# Recognition of a Salmonella YdjC-like protein by a minibinder

The target was the cellobiose phosphotransferase system YdjC-like protein of Salmonella enterica, possibly a single domain of it.

Target sequence: MERVLIVNADDFGLSKGQNYGIVEAYRNGVVTSTTALVNGEAIDHAAQLSRELPALGVGMHFVLTLGKPVSEMPGLTRDGLLGKWIWQMAEEDTLPLDEIAHELACQYQRFIDVFGREPTHLDSHHHVHMFPQIFPHRRPLCGAARDCVTY

Starting binder, 78 residues: GPHALPVDDETVEKIKKVLKFLSENIPFNQKFKLKVVDDNGEVLEKISLERSASPDFDDDDVKEAYRIFSNAIKPVLQ

Co-folded model of the target and the binder:
Amino acid sequence: MERVLIVNADDFGLSKGQNYGIVEAYRNGVVTSTTALVNGEAIDHAAQLSRELPALGVGMHFVLTLGKPVSEMPGLTRDGLLGKWIWQMAEEDTLPLDEIAHELACQYQRFIDVFGREPTHLDSHHHVHMFPQIFPHRRPLCGAARDCVTY
Amino acid sequence: GPHALPVDDETVEKIKKVLKFLSENIPFNQKFKLKVVDDNGEVLEKISLERSASPDFDDDDVKEAYRIFSNAIKPVLQ
């Protein structure tokens, strides 16, 4: 029975240093996949690098805890920014679920616009995909990422 | 798929030892998720290397951390 190792580096697109580090680790045969923050400051740089590396699996790193959302999210942002207060809102059952569903679709479309292809897999920053209010079946939206691989 | 490396049990155990050493001795502000998966797609083991580093990590520190990680793991994969 063959076993395989998957080495995923999170936060592609966060900074140029992050992007270069991931690419170097991929070229050295250690990193096999990565997941991108579509709202990252260096997301365009990440996309540019990935075009030279078609065998590098680039998935989407869904984010509700850091940076600016892609869509308008008045129910989740403070001063226009995402933050870790989502954890408290989940406990209090006050999550703006319609905004979150829209943002997921917007981040997915942003990924396609930037990379020119669908993400190979989906995970999330700070494990927000573990909230049953957001993912009631505890499975990613495979329609949003064909043949997606869950974390 | 093309996003995975074939490994045996001995190699997995060596990787665990290397990751334990790195987590105890080297500061990282990077998140790595490692999964060992069988023929049926079942996740046999998950290993994460994540450290909460000081916010003073710049781009050069991040690149160096990836270089250290890669240099430590690459020989084990051979």
């Amino acid at each position: 029975m063959e076993r395989v190792l998957i080495v995923n580096a999170d936060d592609f697109g966060l900074s140029k240093g992050q992007n270069y580090g991931i690419v170097e680790a991929y070229r050295n045969g250690v990193v096999t996949s990565t997941t991108a923050l579509v709202n990252g400051e260096a997301i365009d740089h990440a996309a540019q690098l990935s075009r030279e590396l078609p065998a590098l699996g680039v998935g989407m790193h869904f984010v509700l805890t850091l940076g600016k959302p892609v869509s308008e999210m008045p129910g989740l942002t403070r001063d226009g920014l995402l933050g870790k207060w989502i954890w408290q809102m989940a406990e209090e059952d006050t999550l703006p679920l319609d905004e979150i569903a829209h943002e997921l679709a917007c981040q997915y479309q942003r990924f396609i616009d930037v990379f020119g292809r669908e993400p190979t897999h989906l995970d999330s920053h700070h494990h927000v995909h573990m909230f049953p209010q957001i993912f009631p079946h505890r499975r990613p939206l495979c329609g949003a990422a064909r043949d997606c691989v869950t974390y | 798929g093309p996003h995975a490396l074939p490994v045996d049990d001995e190699t997995v155990e060596k990787i665990k030892k290397v990751l334990k050493f790195l987590s105890e001795n080297i500061p990282f502000n990077q998140k790595f998720k490692l999964k060992v998966v069988d023929d049926n797609g079942e996740v046999l083991e998950k290993i994460s290397l994540e450290r909460s580093a000081s916010p003073d990590f710049d781009d050069d520190d991040v690149k160096e951390a990836y270089r250290i990680f890669s240099n430590a793991i690459k020989p084990v994969l051979q």

The site comprised the target's first strand, Arg3 to Asp10, a helix spanning Lys16 to Asn28, and neighboring residues including Val30, Thr32, Asp123 and His127. The starting binder, the first parent, paired its own strands with that strand and laid its second helix against the target helix. All structures were modeled, so every effect on binding is a prediction rather than a measurement.

## 1. I15T

Predicted affinity with I15T showed no real departure from the parent. Ile15, in the binder's first helix, had only grazed target Leu5, whereas threonine rested against it. Binder Leu19 reached target Val7 and Val30, but Tyr66 lost its hydrogen bond to target Gln18, so gains and losses may have canceled. The parent was retained.

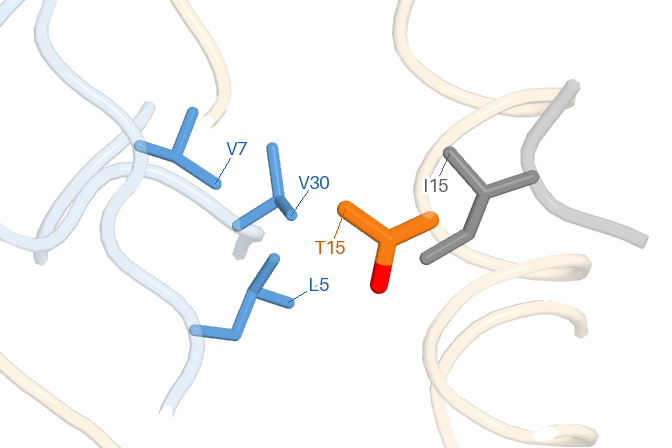
I15T beside target Leu5, Val7 and Val30, with the old side chain gray, the new one orange and target residues blue. Dashes in these pictures mark polar contacts in a single prediction; the description keeps to bonds found in a majority of the models.

## 2. H3M

With H3M present, the binder's hold was expected to stay about the same. Methionine preserved this loop position's backbone hydrogen bond to target Thr32, and exchanged the histidine's bond to the target Ala55 backbone for contact with Gly57. The histidine appeared dispensable, but the parent stood.

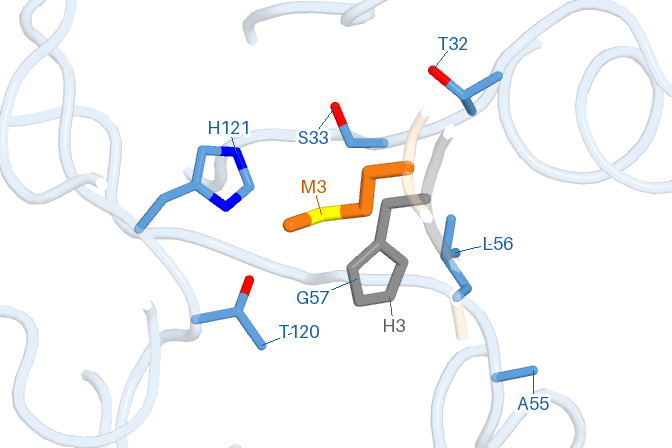
H3M near target Thr32, Ala55 and Gly57.

## 3. L5V/K74E

All told, L5V/K74E was predicted to bind no differently. In the binder's first strand, the shorter valine kept the backbone pairing with target Leu5 but no longer reached Thr32. Glu74, in the second helix, settled against target Asn28 and Val30, which lysine had only brushed. Neither mutation was kept.

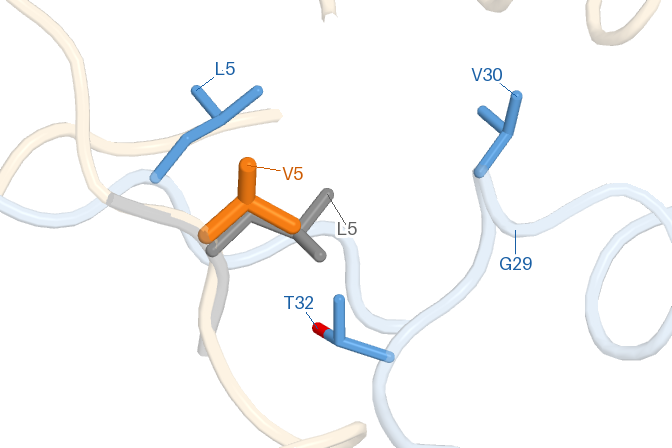
L5V with target Leu5, Val30 and Thr32.

## 4. K46E/I73F

Introducing K46E/I73F greatly weakened predicted binding. Binder Lys46 had scarcely met target Tyr151, while Ile73 had lain against target Val30. No reliable pose emerged, so crowding of Val30 by the larger ring was only a conjecture, and the charge reversal could also have mattered. Both were discarded.

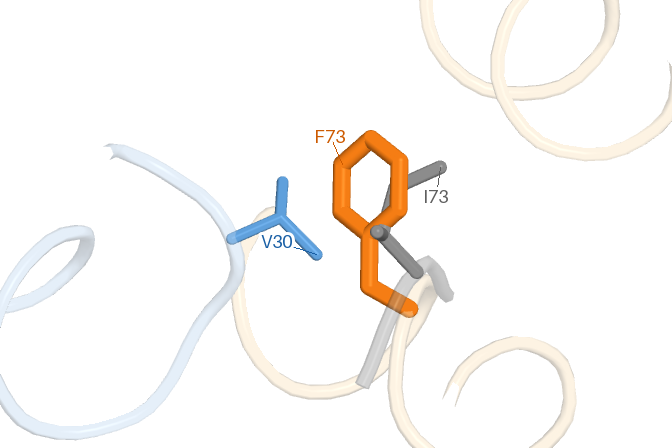
I73F beside target Val30.

## 5. Q30L/L77A

Computed affinity for Q30L/L77A fell far below the parent's. Binder Gln30, in a loop, had only skimmed target Gln18, and Leu77, at the end of the second helix, lay at the fringe of target Leu5, Gly29 and Val30. The mutant could not be placed confidently and was dropped. Such faint contacts did not explain the loss.

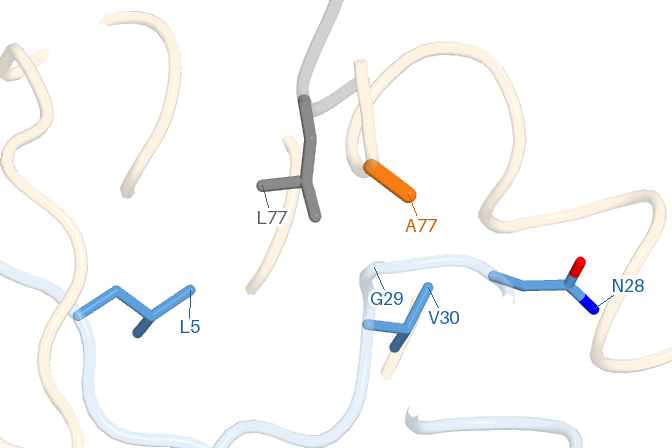
L77A, laid onto the earlier design's pose, near target Leu5, Gly29 and Val30.

## 6. F69L/L77H

With F69L/L77H, the binder's hold was expected to loosen sharply. Binder Phe69 had covered target Val7 and Val30, a nonpolar patch between strand and loop. Leucine might have filled it less well, and histidine brought polarity to its edge, but without a trustworthy pose neither idea could be checked. The parent remained.

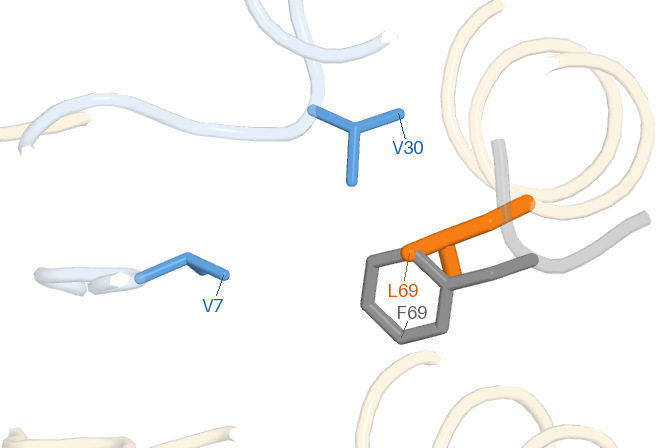
F69L with target Val7 and Val30.

## 7. L34T/D59S

Overall, L34T/D59S was predicted to bind far more weakly. Leu34, in the binder's second strand, had contacted target Leu5 and Val7, and binder Asp59 had hydrogen-bonded to the backbone of target Gly17. Shortening both plausibly cost hydrophobic burial and a polar anchor. The mutant had no dependable pose and was set aside.

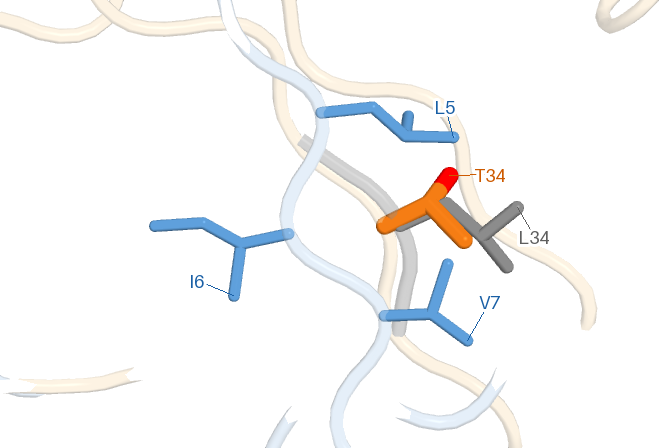
L34T against target Leu5, Ile6 and Val7.

## 8. H3T/I73F

When H3T/I73F entered the parent, modeled binding weakened. The binder's His3 bonds to target Thr32 and Ala55, and the Ile73 contact with Val30, could not be followed into the uncertain complex. Because position 3 had tolerated methionine and I73F had now appeared in two weakened mutants, suspicion fell on phenylalanine, although it was never tested alone. Neither mutation was adopted.

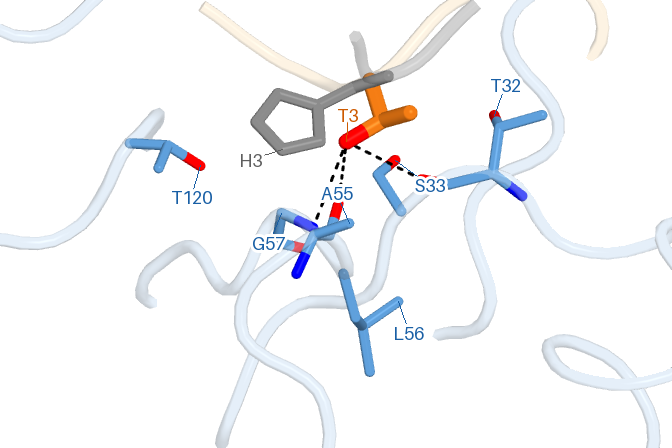
H3T near target Thr32, Ala55 and Gly57.

## 9. L44F

Predicted affinity declined with L44F. In the binder's third strand, phenylalanine kept leucine's contact with target Arg3 and added Met1. Across the interface, however, binder Lys63 left target Gly17 and Tyr66 lost packing with Gln18. The ring may have disturbed the helix's seating despite its local gain, and leucine was retained.

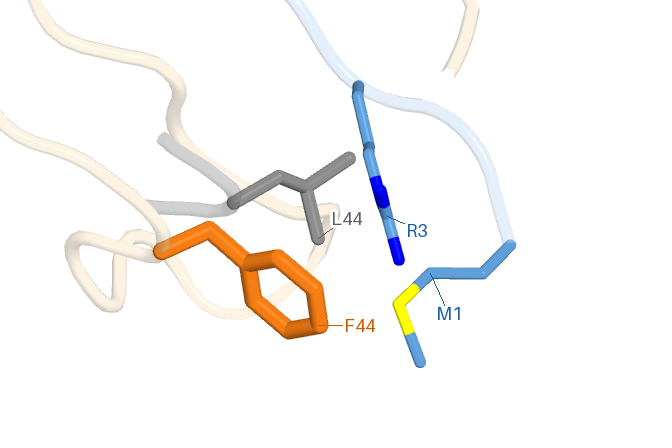
L44F with target Met1 and Arg3.

## 10. V62T

With V62T in place, the binder's hold was expected to be about unchanged. Threonine, nearly the shape of valine, met the same target residues, Gly17 and Gln18, from the second helix. Its hydroxyl found no new partner on the target, and the parent stood.

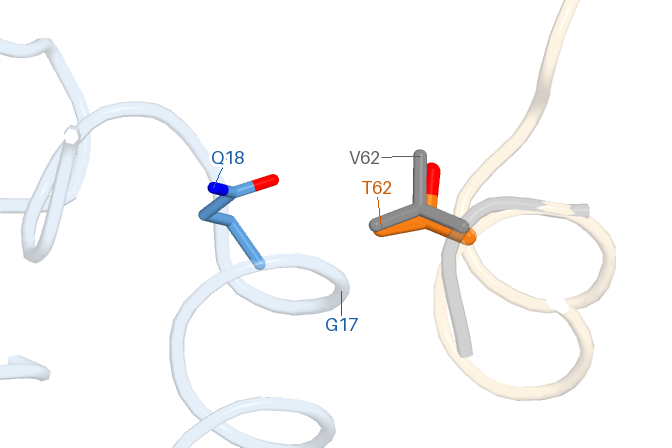
V62T beside target Gly17 and Gln18.

## 11. K31R

On balance, K31R was predicted to bind more strongly. This binder loop residue kept its backbone hydrogen bond and packing with target Asp10, and arginine added a hydrogen bond to His127. The longer reach and multiple donors of the guanidinium group probably accounted for the gain. This mutant became the parent.

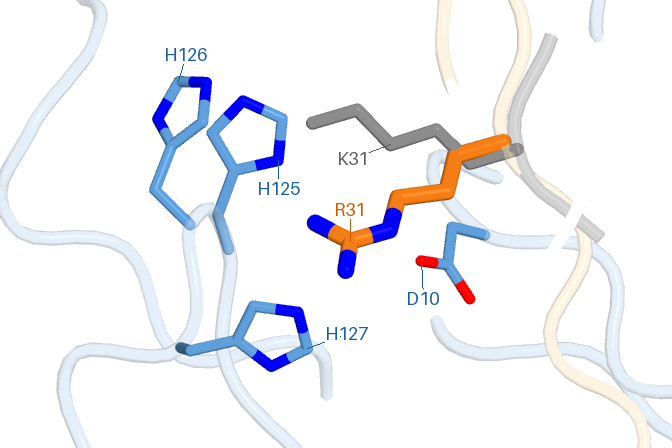
K31R with target Asp10 and His127.

## 12. F32Y/V62T

Adding F32Y/V62T improved predicted binding. Binder Tyr32 lay against target Ala9 as phenylalanine had, and Thr62 still met Gly17 and Gln18. The new hydrogen bonds arose elsewhere, from the binder's Asn29 backbone to target Gln18 and from Arg31 to target His126. The earlier neutrality of V62T hinted at a role for tyrosine, but that test had used a different parent. Both mutations were carried forward.

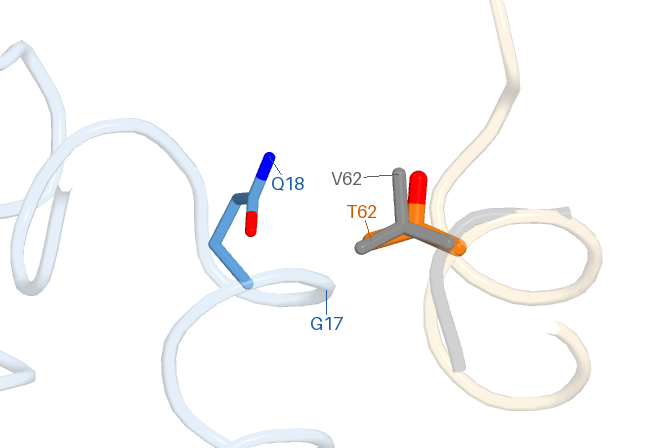
V62T with target Gly17 and Gln18.

## 13. L34A/Y66F

Computed affinity dropped steeply with L34A/Y66F. Alanine removed most of the binder side chain that had contacted target Leu5 and Val7. Phenylalanine lacked the hydroxyl with which binder Tyr66, lying over target Gly21 and Ile22, had bonded to Gln18. Either loss could have mattered. No credible pose was obtained, and the parent was kept.

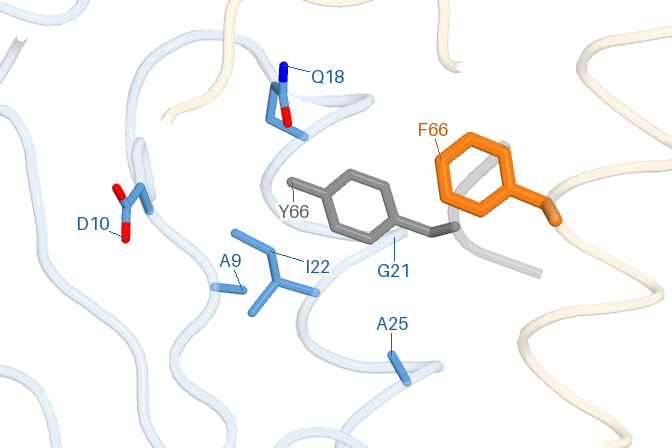
Y66F, laid onto the earlier design's pose, near target Gln18, Gly21 and Ile22.

## 14. V37D/R67H

With V37D/R67H, the binder's hold was expected to slacken greatly. Binder Val37 had paired with the target Val4 backbone and contacted Val4 and Ile6; aspartate made no stable contact. His67 just brushed target Glu24, where arginine had lacked a consistent partner. The pose shifted and binder Arg31 lost target Asp10, perhaps because a charge suited the nonpolar strand poorly. The mutant was discarded.

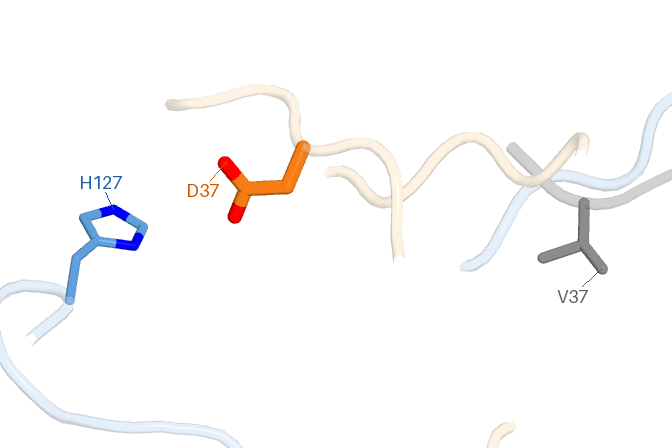
V37D, with the old binder laid onto the new pose and target His127 drawn.

## 15. S70G/L77V

Taken together, the S70G/L77V mutations were predicted to weaken binding severely. Binder Ser70 had nestled among target Ala25, Asn28 and Val30 and hydrogen-bonded to Asn28, whereas glycine hardly reached Val30. Val77 lost the contact that leucine made with Val30 in this parent. Thinner coverage, possibly compounded by glycine's tendency to destabilize helices, was a likely cause. Neither was kept.

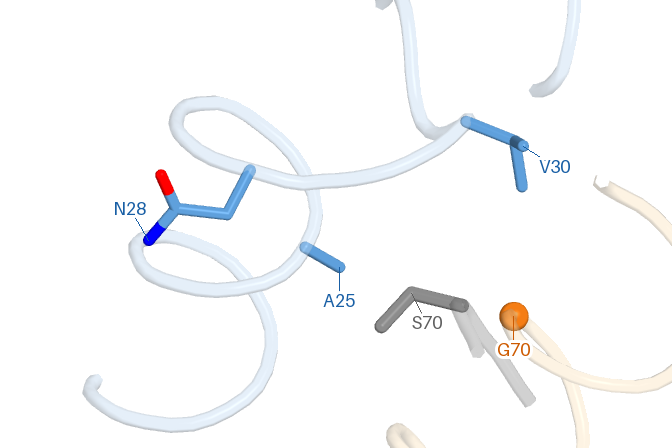
S70G beside target Ala25, Asn28 and Val30.

## 16. K33Y/K35L

Introducing K33Y/K35L markedly weakened modeled binding. Both second-strand residues kept their backbone pairing, with target Asn8 and Ile6 respectively, and Leu35 gained contact with target Tyr151. Tyr33 packed broadly and hydrogen-bonded to target Asp123, but gave up lysine's salt bridges to Asp10 and Asp123. Extra packing seemingly could not replace charge complementarity, although the mutations were not separated. The parent stood.

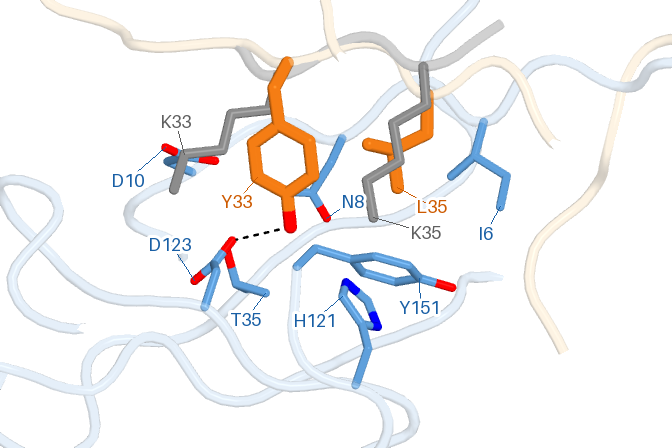
K33Y/K35L with target Ile6, Asn8, Asp10, Asp123 and Tyr151.

## 17. K35E/Y66H

Predicted affinity rose with K35E/Y66H. Binder Glu35, like lysine, engaged target Ile6 through its backbone. His66 preserved the hydrogen bond to target Gln18 and the contacts with Gly21 and Ile22 using a smaller ring. Binder Gln30 now bonded to Gln18 and Lys74 to the target Asn28 backbone, while the Asn29–Gln18 and Arg31–His126 bonds lapsed. Neither mutation could be credited alone, and both entered the parent.

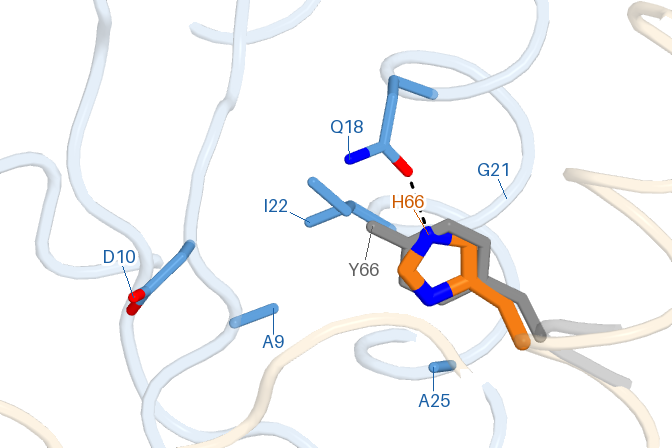
Y66H with target Gln18, Gly21 and Ile22.

## 18. Q30I

With Q30I, the binder's hold was expected to remain much the same. Isoleucine could not keep glutamine's hydrogen bond to target Gln18, but the backbone of binder Asn29 resumed bonding to that residue, which may have compensated. The parent was retained.

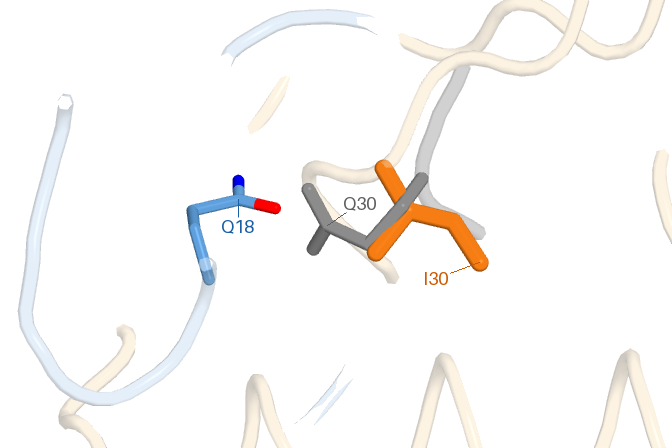
Q30I beside target Gln18.

## 19. L5Q/Y32F

In sum, L5Q/Y32F was predicted to bind much more weakly. Binder Gln5 kept the backbone pairing but lost leucine's contacts with target Val30 and Thr32. Phe32 retained target Ala9 but lost Val31, and binder His66 no longer bonded to target Gln18. A polar amide probably suited the Val30 patch poorly, though the reversion at position 32 may have contributed. Both were rejected.

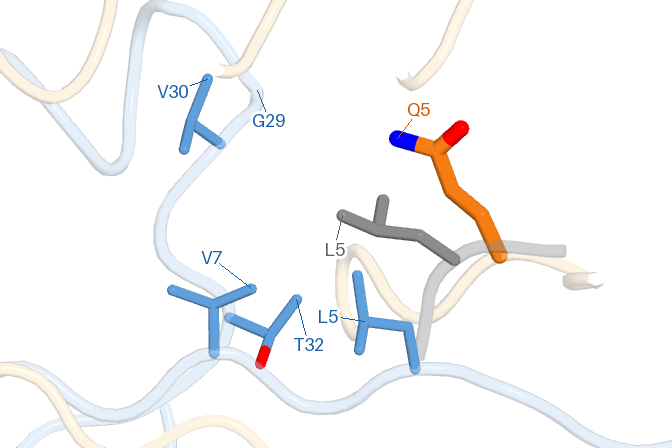
L5Q with target Leu5, Val30 and Thr32.

## What the predictions favored

The best design, mutant 17, carried K31R/F32Y/K35E/V62T/Y66H. It was predicted to bind far better than the starting binder, with a confidently modeled interface.

Final sequence: GPHALPVDDETVEKIKKVLKFLSENIPFNQRYKLEVVDDNGEVLEKISLERSASPDFDDDDTKEAHRIFSNAIKPVLQ

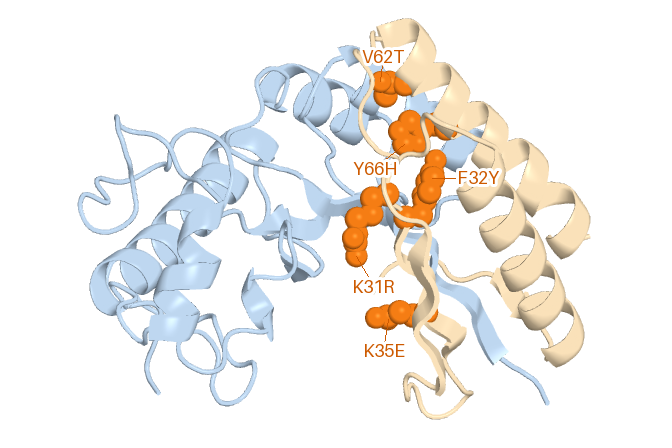
The final complex, with the target pale blue, the binder pale orange and side chains differing from the start as orange spheres.

The predictions favored backbone pairing along the target's first strand, through binder positions 5, 7, 31, 33, 35 and 37. Around target Val4 to Val7 and Val30, they favored nonpolar binder side chains: Leu5, Leu34, Val37, Phe69, Ile73 and Leu77. Near target Asp10 and Asp123 they favored positive charge, with Lys33 bridging both and Arg31, the only improvement isolated, also reaching His127. Against the target helix, the preferred binder offered Asp59 to the Gly17 backbone, a small residue at 62, a hydrogen-bonding ring at 66 for Gln18, and Ser70 for Asn28. Tyr32 and Glu35 accompanied gains, while binder positions 3, 15 and 30 allowed some variation.

The models argued against phenylalanine at binder position 44. Less certainly, since the evidence came from paired mutations, they also disfavored phenylalanine at 73, shrinking 34, 69, 70 or 77, placing glutamine at 5 or aspartate at 37, and removing the charge at 33 or the hydrogen-bonding group at 66.